Biochemist: A loop tyrosine stands out at this site on a bacterial type II toxin-antitoxin system HicB family antitoxin, alongside a helix rich in acidic residues.

The target is: MLGYKGYIARVEYDDSVGLLHASVVNSGPYPIANCEAEDVHTLREEFRISIDDYLASCAEDGVEPQKPFSGDLNVHIGPELHHRITVSAAAEGMSVNSWVARALQNHVG

The starting nanobody is: QVQLQESGGGLVQAGGSLRLSCAASGNISSFYQMGWYRQAPGKEREFVAAINRRGGTDYADSVKGRFTISRDNAKNTVYLQMNSLKPEDTAVYYCASLPREYWGQGTQVTVSS

Folding the sequences together gives this model.
Amino acid sequence: MLGYKGYIARVEYDDSVGLLHASVVNSGPYPIANCEAEDVHTLREEFRISIDDYLASCAEDGVEPQKPFSGDLNVHIGPELHHRITVSAAAEGMSVNSWVARALQNHVG
Amino acid sequence: QVQLQESGGGLVQAGGSLRLSCAASGNISSFYQMGWYRQAPGKEREFVAAINRRGGTDYADSVKGRFTISRDNAKNTVYLQMNSLKPEDTAVYYCASLPREYWGQGTQVTVSS
């Protein structure tokens, strides 16, 4: 997986042309950027260029870019868990949002 | 303003091939991305293939290995070569640009068993 400016790309080896291929997976119903390269280092650079080119084109055309994940999440955890995490966050001098983000990061790695 | 016109659709037997063309009234090299989309009756329009201005291509998993997108900047035309067609490929195929959206009128592709 490659990341740049919040966009995430799946990387695959394309046997038919012998190249690595990257395609954005978090920009809505279609990929906004894609690129190919012979090695990972070149692929990362081409990915950055592709994303920057997409953003430049949006600015030129006066169109808002398709957004990657916003980082905002709305979950229903019930009153008991809500109370427990609020107490835990306060005990560490953290906001609930920061405490939850850390907990999720620790779980997913 | 840019106008896009698809052509090359038709009726074809399963296993057959068609080549779709999308002629643009403007300079397609100035668009970030040109792409093909399709819509079957009663279904939402879905992505098929795209080619960006740096030459990169992408395909929906359902058509990968069977369809090839290409472009000819001198002719202001984008192509979709469709091989090994299946009845599930039956749809109206649209050419479109991004991020500023110009859409063609569509061309019908019907794949019979």

What kind of evidence do we have?

Structural biologist: Structures and binding outcomes alike are predictions, with no measured affinities behind them. Numbering runs sequentially along each chain, without an antibody scheme. Each round is compared with the reference, the best design so far.

Biochemist: Take N52A+P99L. Binder Asn52 in CDR2 hydrogen-bonds to target Asn34, and Pro99 in CDR3 rests against target Ser57, Cys58 and Val63. What happens?

Structural biologist: The pair is disfavored by the calculation. No reliable pose emerges, and this round cannot separate the two substitutions.

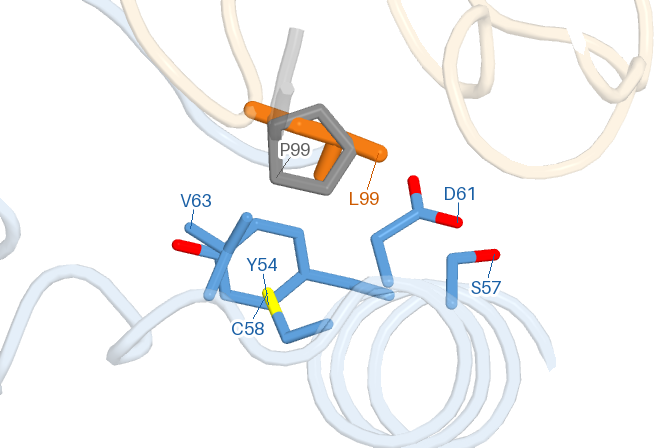
P99L is shown near target Ser57, Cys58 and Val63, with the old side chain gray, the new one orange and target residues blue. These views use one predicted model apiece and draw its polar contacts as dashes; the text counts only contacts that most of the models share.

Biochemist: And R100Y? Arg100 in CDR3 lies against target Asp61 and hydrogen-bonds to its backbone.

Structural biologist: Predicted affinity decreases sharply. The binder's placement is uncertain, but a neutral, rigid ring may suit this acidic spot less than a flexible cation.

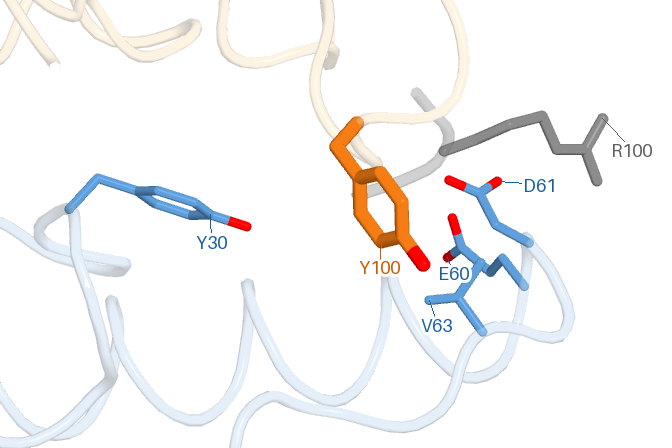
R100Y is overlaid on the earlier pose near target Glu60, Asp61 and Val63.

Biochemist: What about Y32I? Tyr32 in CDR1 hydrogen-bonds to the target's Ile32 backbone and contacts its Asp53, Tyr54 and Ser57.

Structural biologist: It comes out behind in the prediction, without a trustworthy pose. Perhaps the short, beta-branched isoleucine fits poorly against the helix.

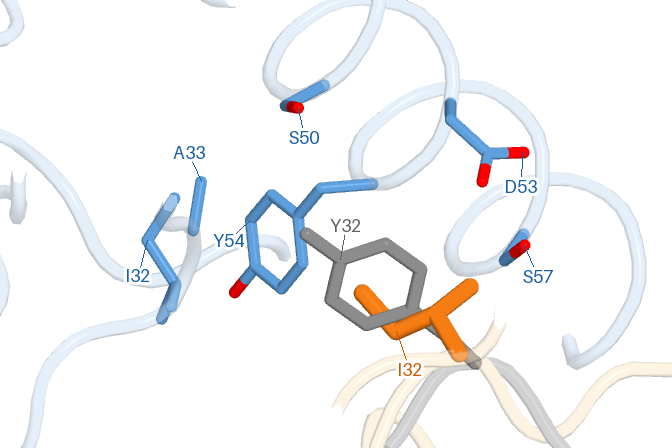
Y32I appears beside target Ile32, Asp53, Tyr54 and Ser57.

Biochemist: How does P99I fare, replacing the proline against target Ser57, Cys58 and Val63?

Structural biologist: It is strongly disfavored by the calculation, and its contacts cannot be assigned. Hydrophobicity alone seems insufficient; proline's ring may hold CDR3 in shape.

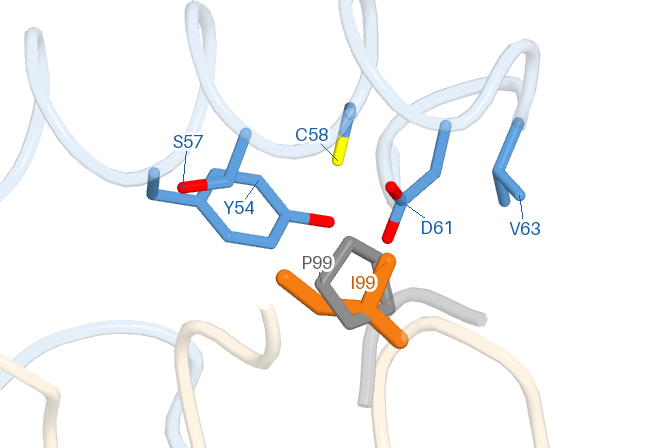
P99I appears beside target Ser57, Cys58 and Val63.

Biochemist: And R53K+R100D? Arg53 in CDR2 forms a salt bridge with target Asp53, while binder Arg100 meets target Asp61.

Structural biologist: Together they are predicted to diminish binding greatly, leaving no dependable pose. Lysine keeps its position's charge, whereas aspartate could repel target Asp61, but neither substitution is isolated.

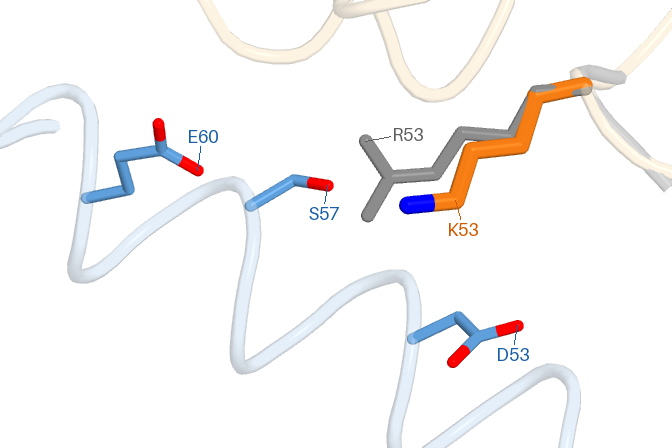
R53K is drawn with target Asp53, Ser57 and Glu60.

Biochemist: Y32E+L98Y changes the tyrosine on the target helix and CDR3's Leu98, which touches target Tyr30. The result?

Structural biologist: The modelled interface deteriorates, and the geometry is unresolved. Repulsion from the acidic helix or crowding at target Tyr30 could be responsible.

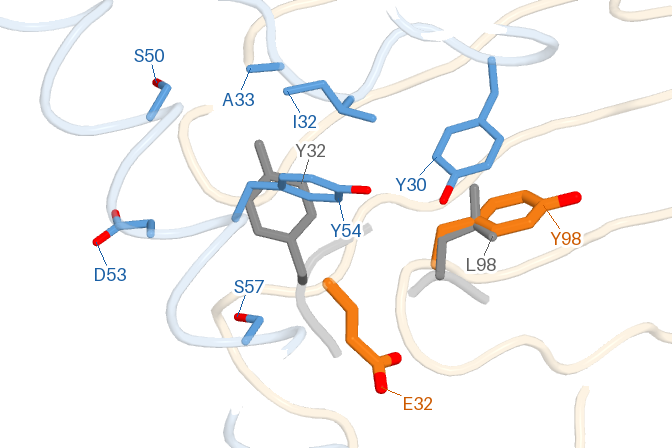
Y32E+L98Y is drawn with target Tyr30, Asp53 and Tyr54.

Biochemist: What of Y32L, at that same tyrosine with its backbone bond and helix contacts?

Structural biologist: Predicted affinity is essentially unchanged, so the reference stays. Leucine loses the bond but contacts target Tyr54 and Ser57, and binder Arg53 gains a hydrogen bond to that serine. Leucine's branching may fit better than isoleucine's.

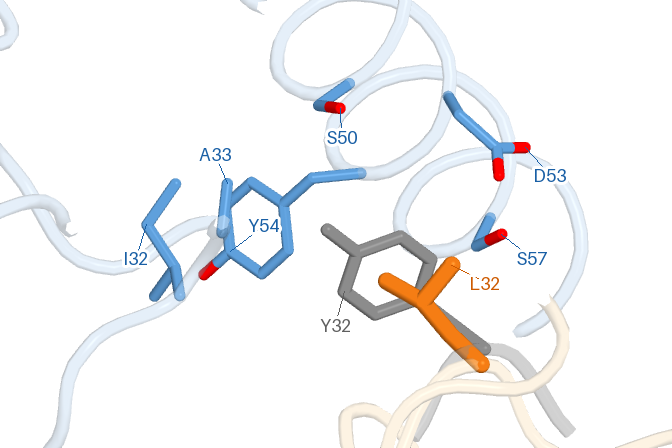
Y32L is shown with target Tyr54 and Ser57.

Biochemist: And P99L alone, where proline meets target Ser57, Cys58 and Val63?

Structural biologist: It comes out behind in the prediction, with no convincing placement. It is costly even without N52A, again suggesting that proline's shape matters.

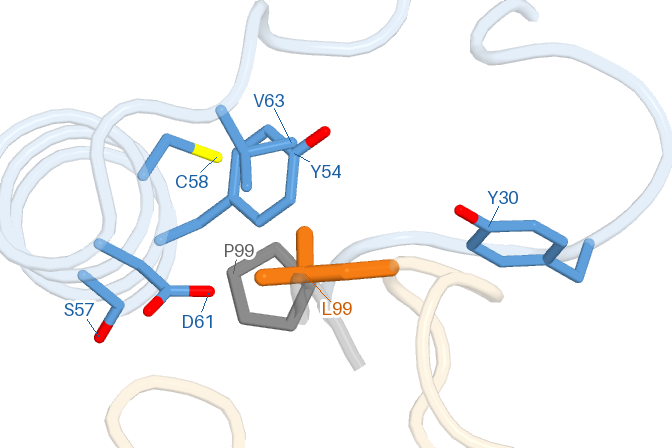
P99L is shown with target Tyr54, Ser57, Cys58 and Val63.

Biochemist: Y32S+N52H replaces the helix-facing tyrosine and the asparagine bonded to target Asn34. What follows?

Structural biologist: Predicted affinity decreases. Binder Ser32 only grazes target Tyr54 and Ser57, while His52 lies against target Ile32, Ala33 and Asn34. Binder Ser30 picks up target Ser57, Glu60 and Asp61, but framework Lys64 loses its salt bridge to target Glu12. The gains apparently fall short of the losses.

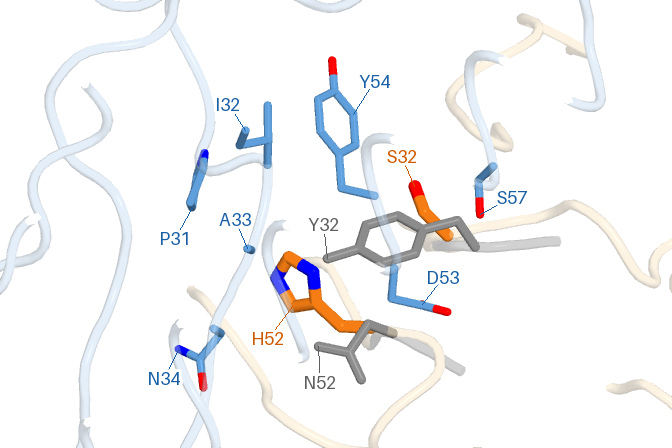
Y32S+N52H appears with target Ile32, Asn34, Tyr54 and Ser57.

Biochemist: How about R100K, at the arginine bonded to the backbone of target Asp61?

Structural biologist: The prediction is about level, and the reference stands. Lysine loses the hydrogen bond but still touches that aspartate, so positive charge may matter more than the bond.

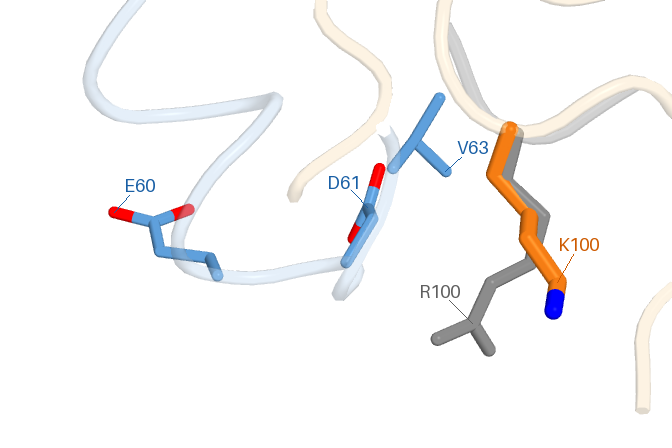
R100K appears with target Glu60, Asp61 and Val63.

Biochemist: And R100P, at the same contact with target Asp61?

Structural biologist: That is predicted to diminish binding. There is no reliable pose to inspect, though proline removes the charge and may constrain the loop awkwardly.

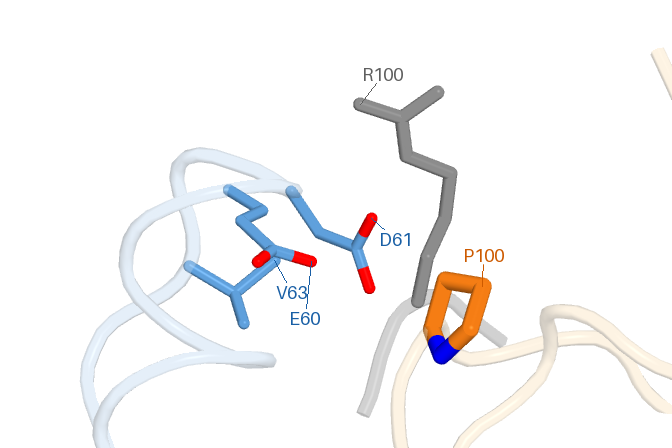
R100P is drawn near target Glu60, Asp61 and Val63.

Biochemist: What does D58G do? Asp58 in CDR2 hydrogen-bonds to target Ser23 and touches target Pro31 and Asn34.

Structural biologist: It is favored by the calculation and becomes the reference. Glycine just brushes target His21, Ser23 and Asn34, while binder Thr57 trades a backbone bond with target Asn34 for a hydrogen bond to target Glu36. Removing bulk and negative charge may let CDR2 settle against these strands.

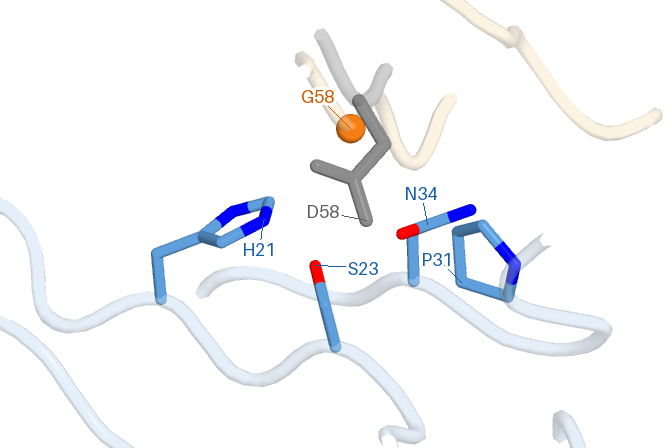
D58G is drawn near target His21, Ser23, Pro31 and Asn34.

Biochemist: On that background, what about L98N, where leucine touches target Tyr30?

Structural biologist: Predicted affinity increases, and the reference now carries D58G+L98N. Asparagine still touches that tyrosine, and binder Thr57 loses its bond to target Glu36, so the contacts do not explain the gain.

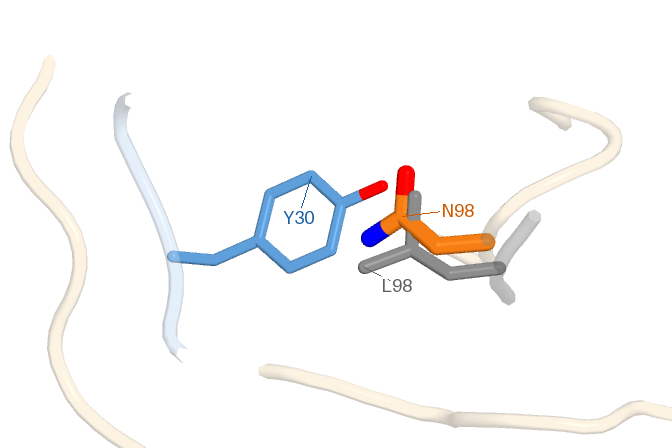
L98N is shown beside target Tyr30.

Biochemist: And E101N? Glu101 in CDR3 has no consistent target contact.

Structural biologist: It is disfavored by the calculation. Asparagine finds no steady partner either, leaving the cause unclear.

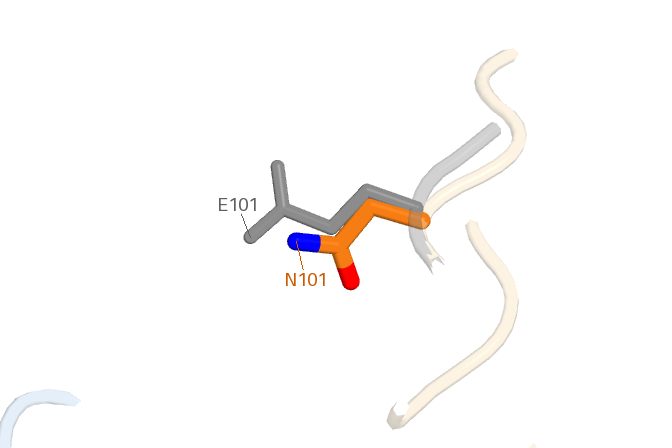
E101N is shown with no target residue close enough to draw.

Biochemist: What about Q33I? In the reference, CDR1's Gln33 touches target Tyr30 and hydrogen-bonds to the backbone of target Pro31.

Structural biologist: The modelled interface deteriorates. Isoleucine contacts target Tyr30, Ile32 and Tyr54, binder Pro99 reaches target Tyr54, and binder Arg100 gains a backbone bond to target Asp61. The binder's own Asp61 also loses its like-charge approach to target Glu12. Yet binder positions 32 and 33 both lose their bonds to the target loop's backbone, which may outweigh all that.

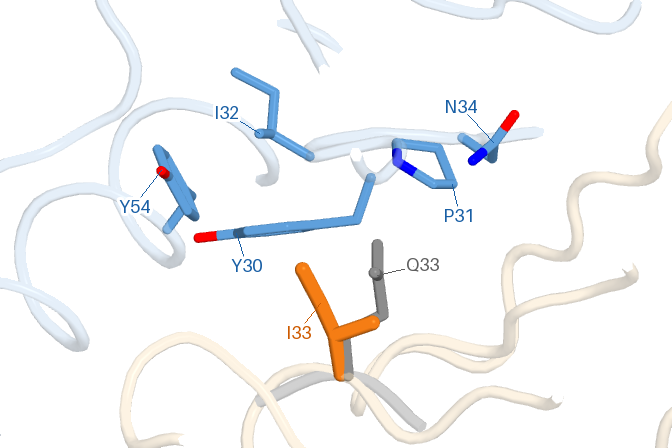
Q33I appears among target Tyr30, Pro31, Ile32 and Tyr54.

Biochemist: And Y32R+E101N? Binder Tyr32 still bonds to the target's Ile32 backbone and lies on its helix, while binder Glu101 has no steady partner.

Structural biologist: The pair is predicted to boost binding and becomes the reference. The pose shifts: Arg32 forms salt bridges with target Glu60 and Asp61, and Asn101 hydrogen-bonds to target Asp61 and touches target Val63. Binder Gln33 bonds to the target's Asn34 backbone, and binder Arg53 and Arg54 add packing against target Asp53 and Glu46. Binder Phe47 and Asn98 leave target Tyr30, and Arg100 leaves target Asp61.

Since E101N alone is disfavored, the arginine probably encourages a pose in which the asparagine becomes useful. Y32R alone remains untested.

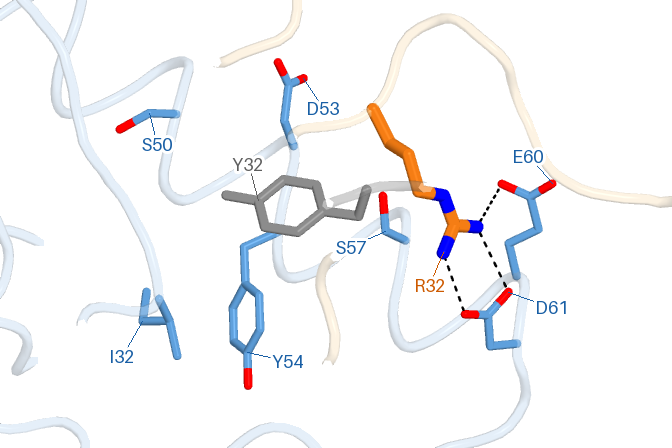
Y32R appears among target Asp53, Tyr54, Ser57, Glu60 and Asp61.

Biochemist: Which design is best overall?

Structural biologist: Y32R+D58G+L98N+E101N comes out far ahead of the start in the prediction, with moderate confidence in its interface.

Its sequence is: QVQLQESGGGLVQAGGSLRLSCAASGNISSFRQMGWYRQAPGKEREFVAAINRRGGTGYADSVKGRFTISRDNAKNTVYLQMNSLKPEDTAVYYCASNPRNYWGQGTQVTVSS

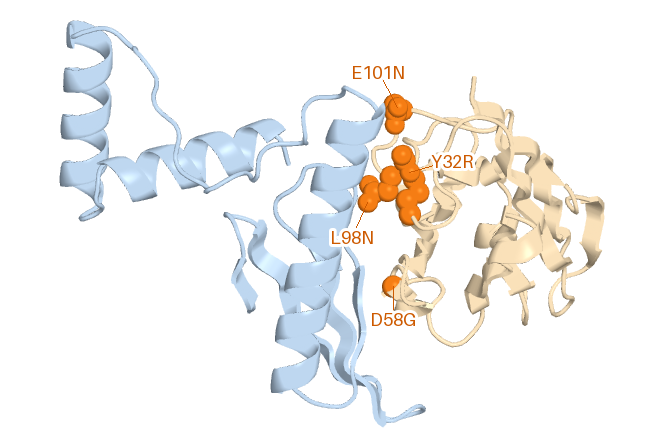
The whole final complex shows the target in pale blue and the binder in pale orange, with side chains that differ from the start as orange spheres.

Biochemist: So what does this target want from a binder?

Structural biologist: The predictions favor positive side chains facing its acidic residues: binder Arg32 at target Glu60 and Asp61, Arg53 at target Asp53, Arg54 at target Glu46, and Lys64 at target Glu12. Neutral polar residues supply hydrogen bonds, with binder Gln33, Asn52 and Asn98 meeting the target backbone at Ile32 or Asn34, and Thr57 meeting target His21 and Glu36. Binder Tyr37 and Arg100 cover target Tyr30, and Phe47 covers target Pro31.

In the binder, they also favor proline at 99, glycine over aspartate at 58, and asparagine at 101 when paired with Arg32. They argue against isoleucine at 32 or 33, leucine or isoleucine at 99 and, at least in the starting pose, giving up the positive charge at 100.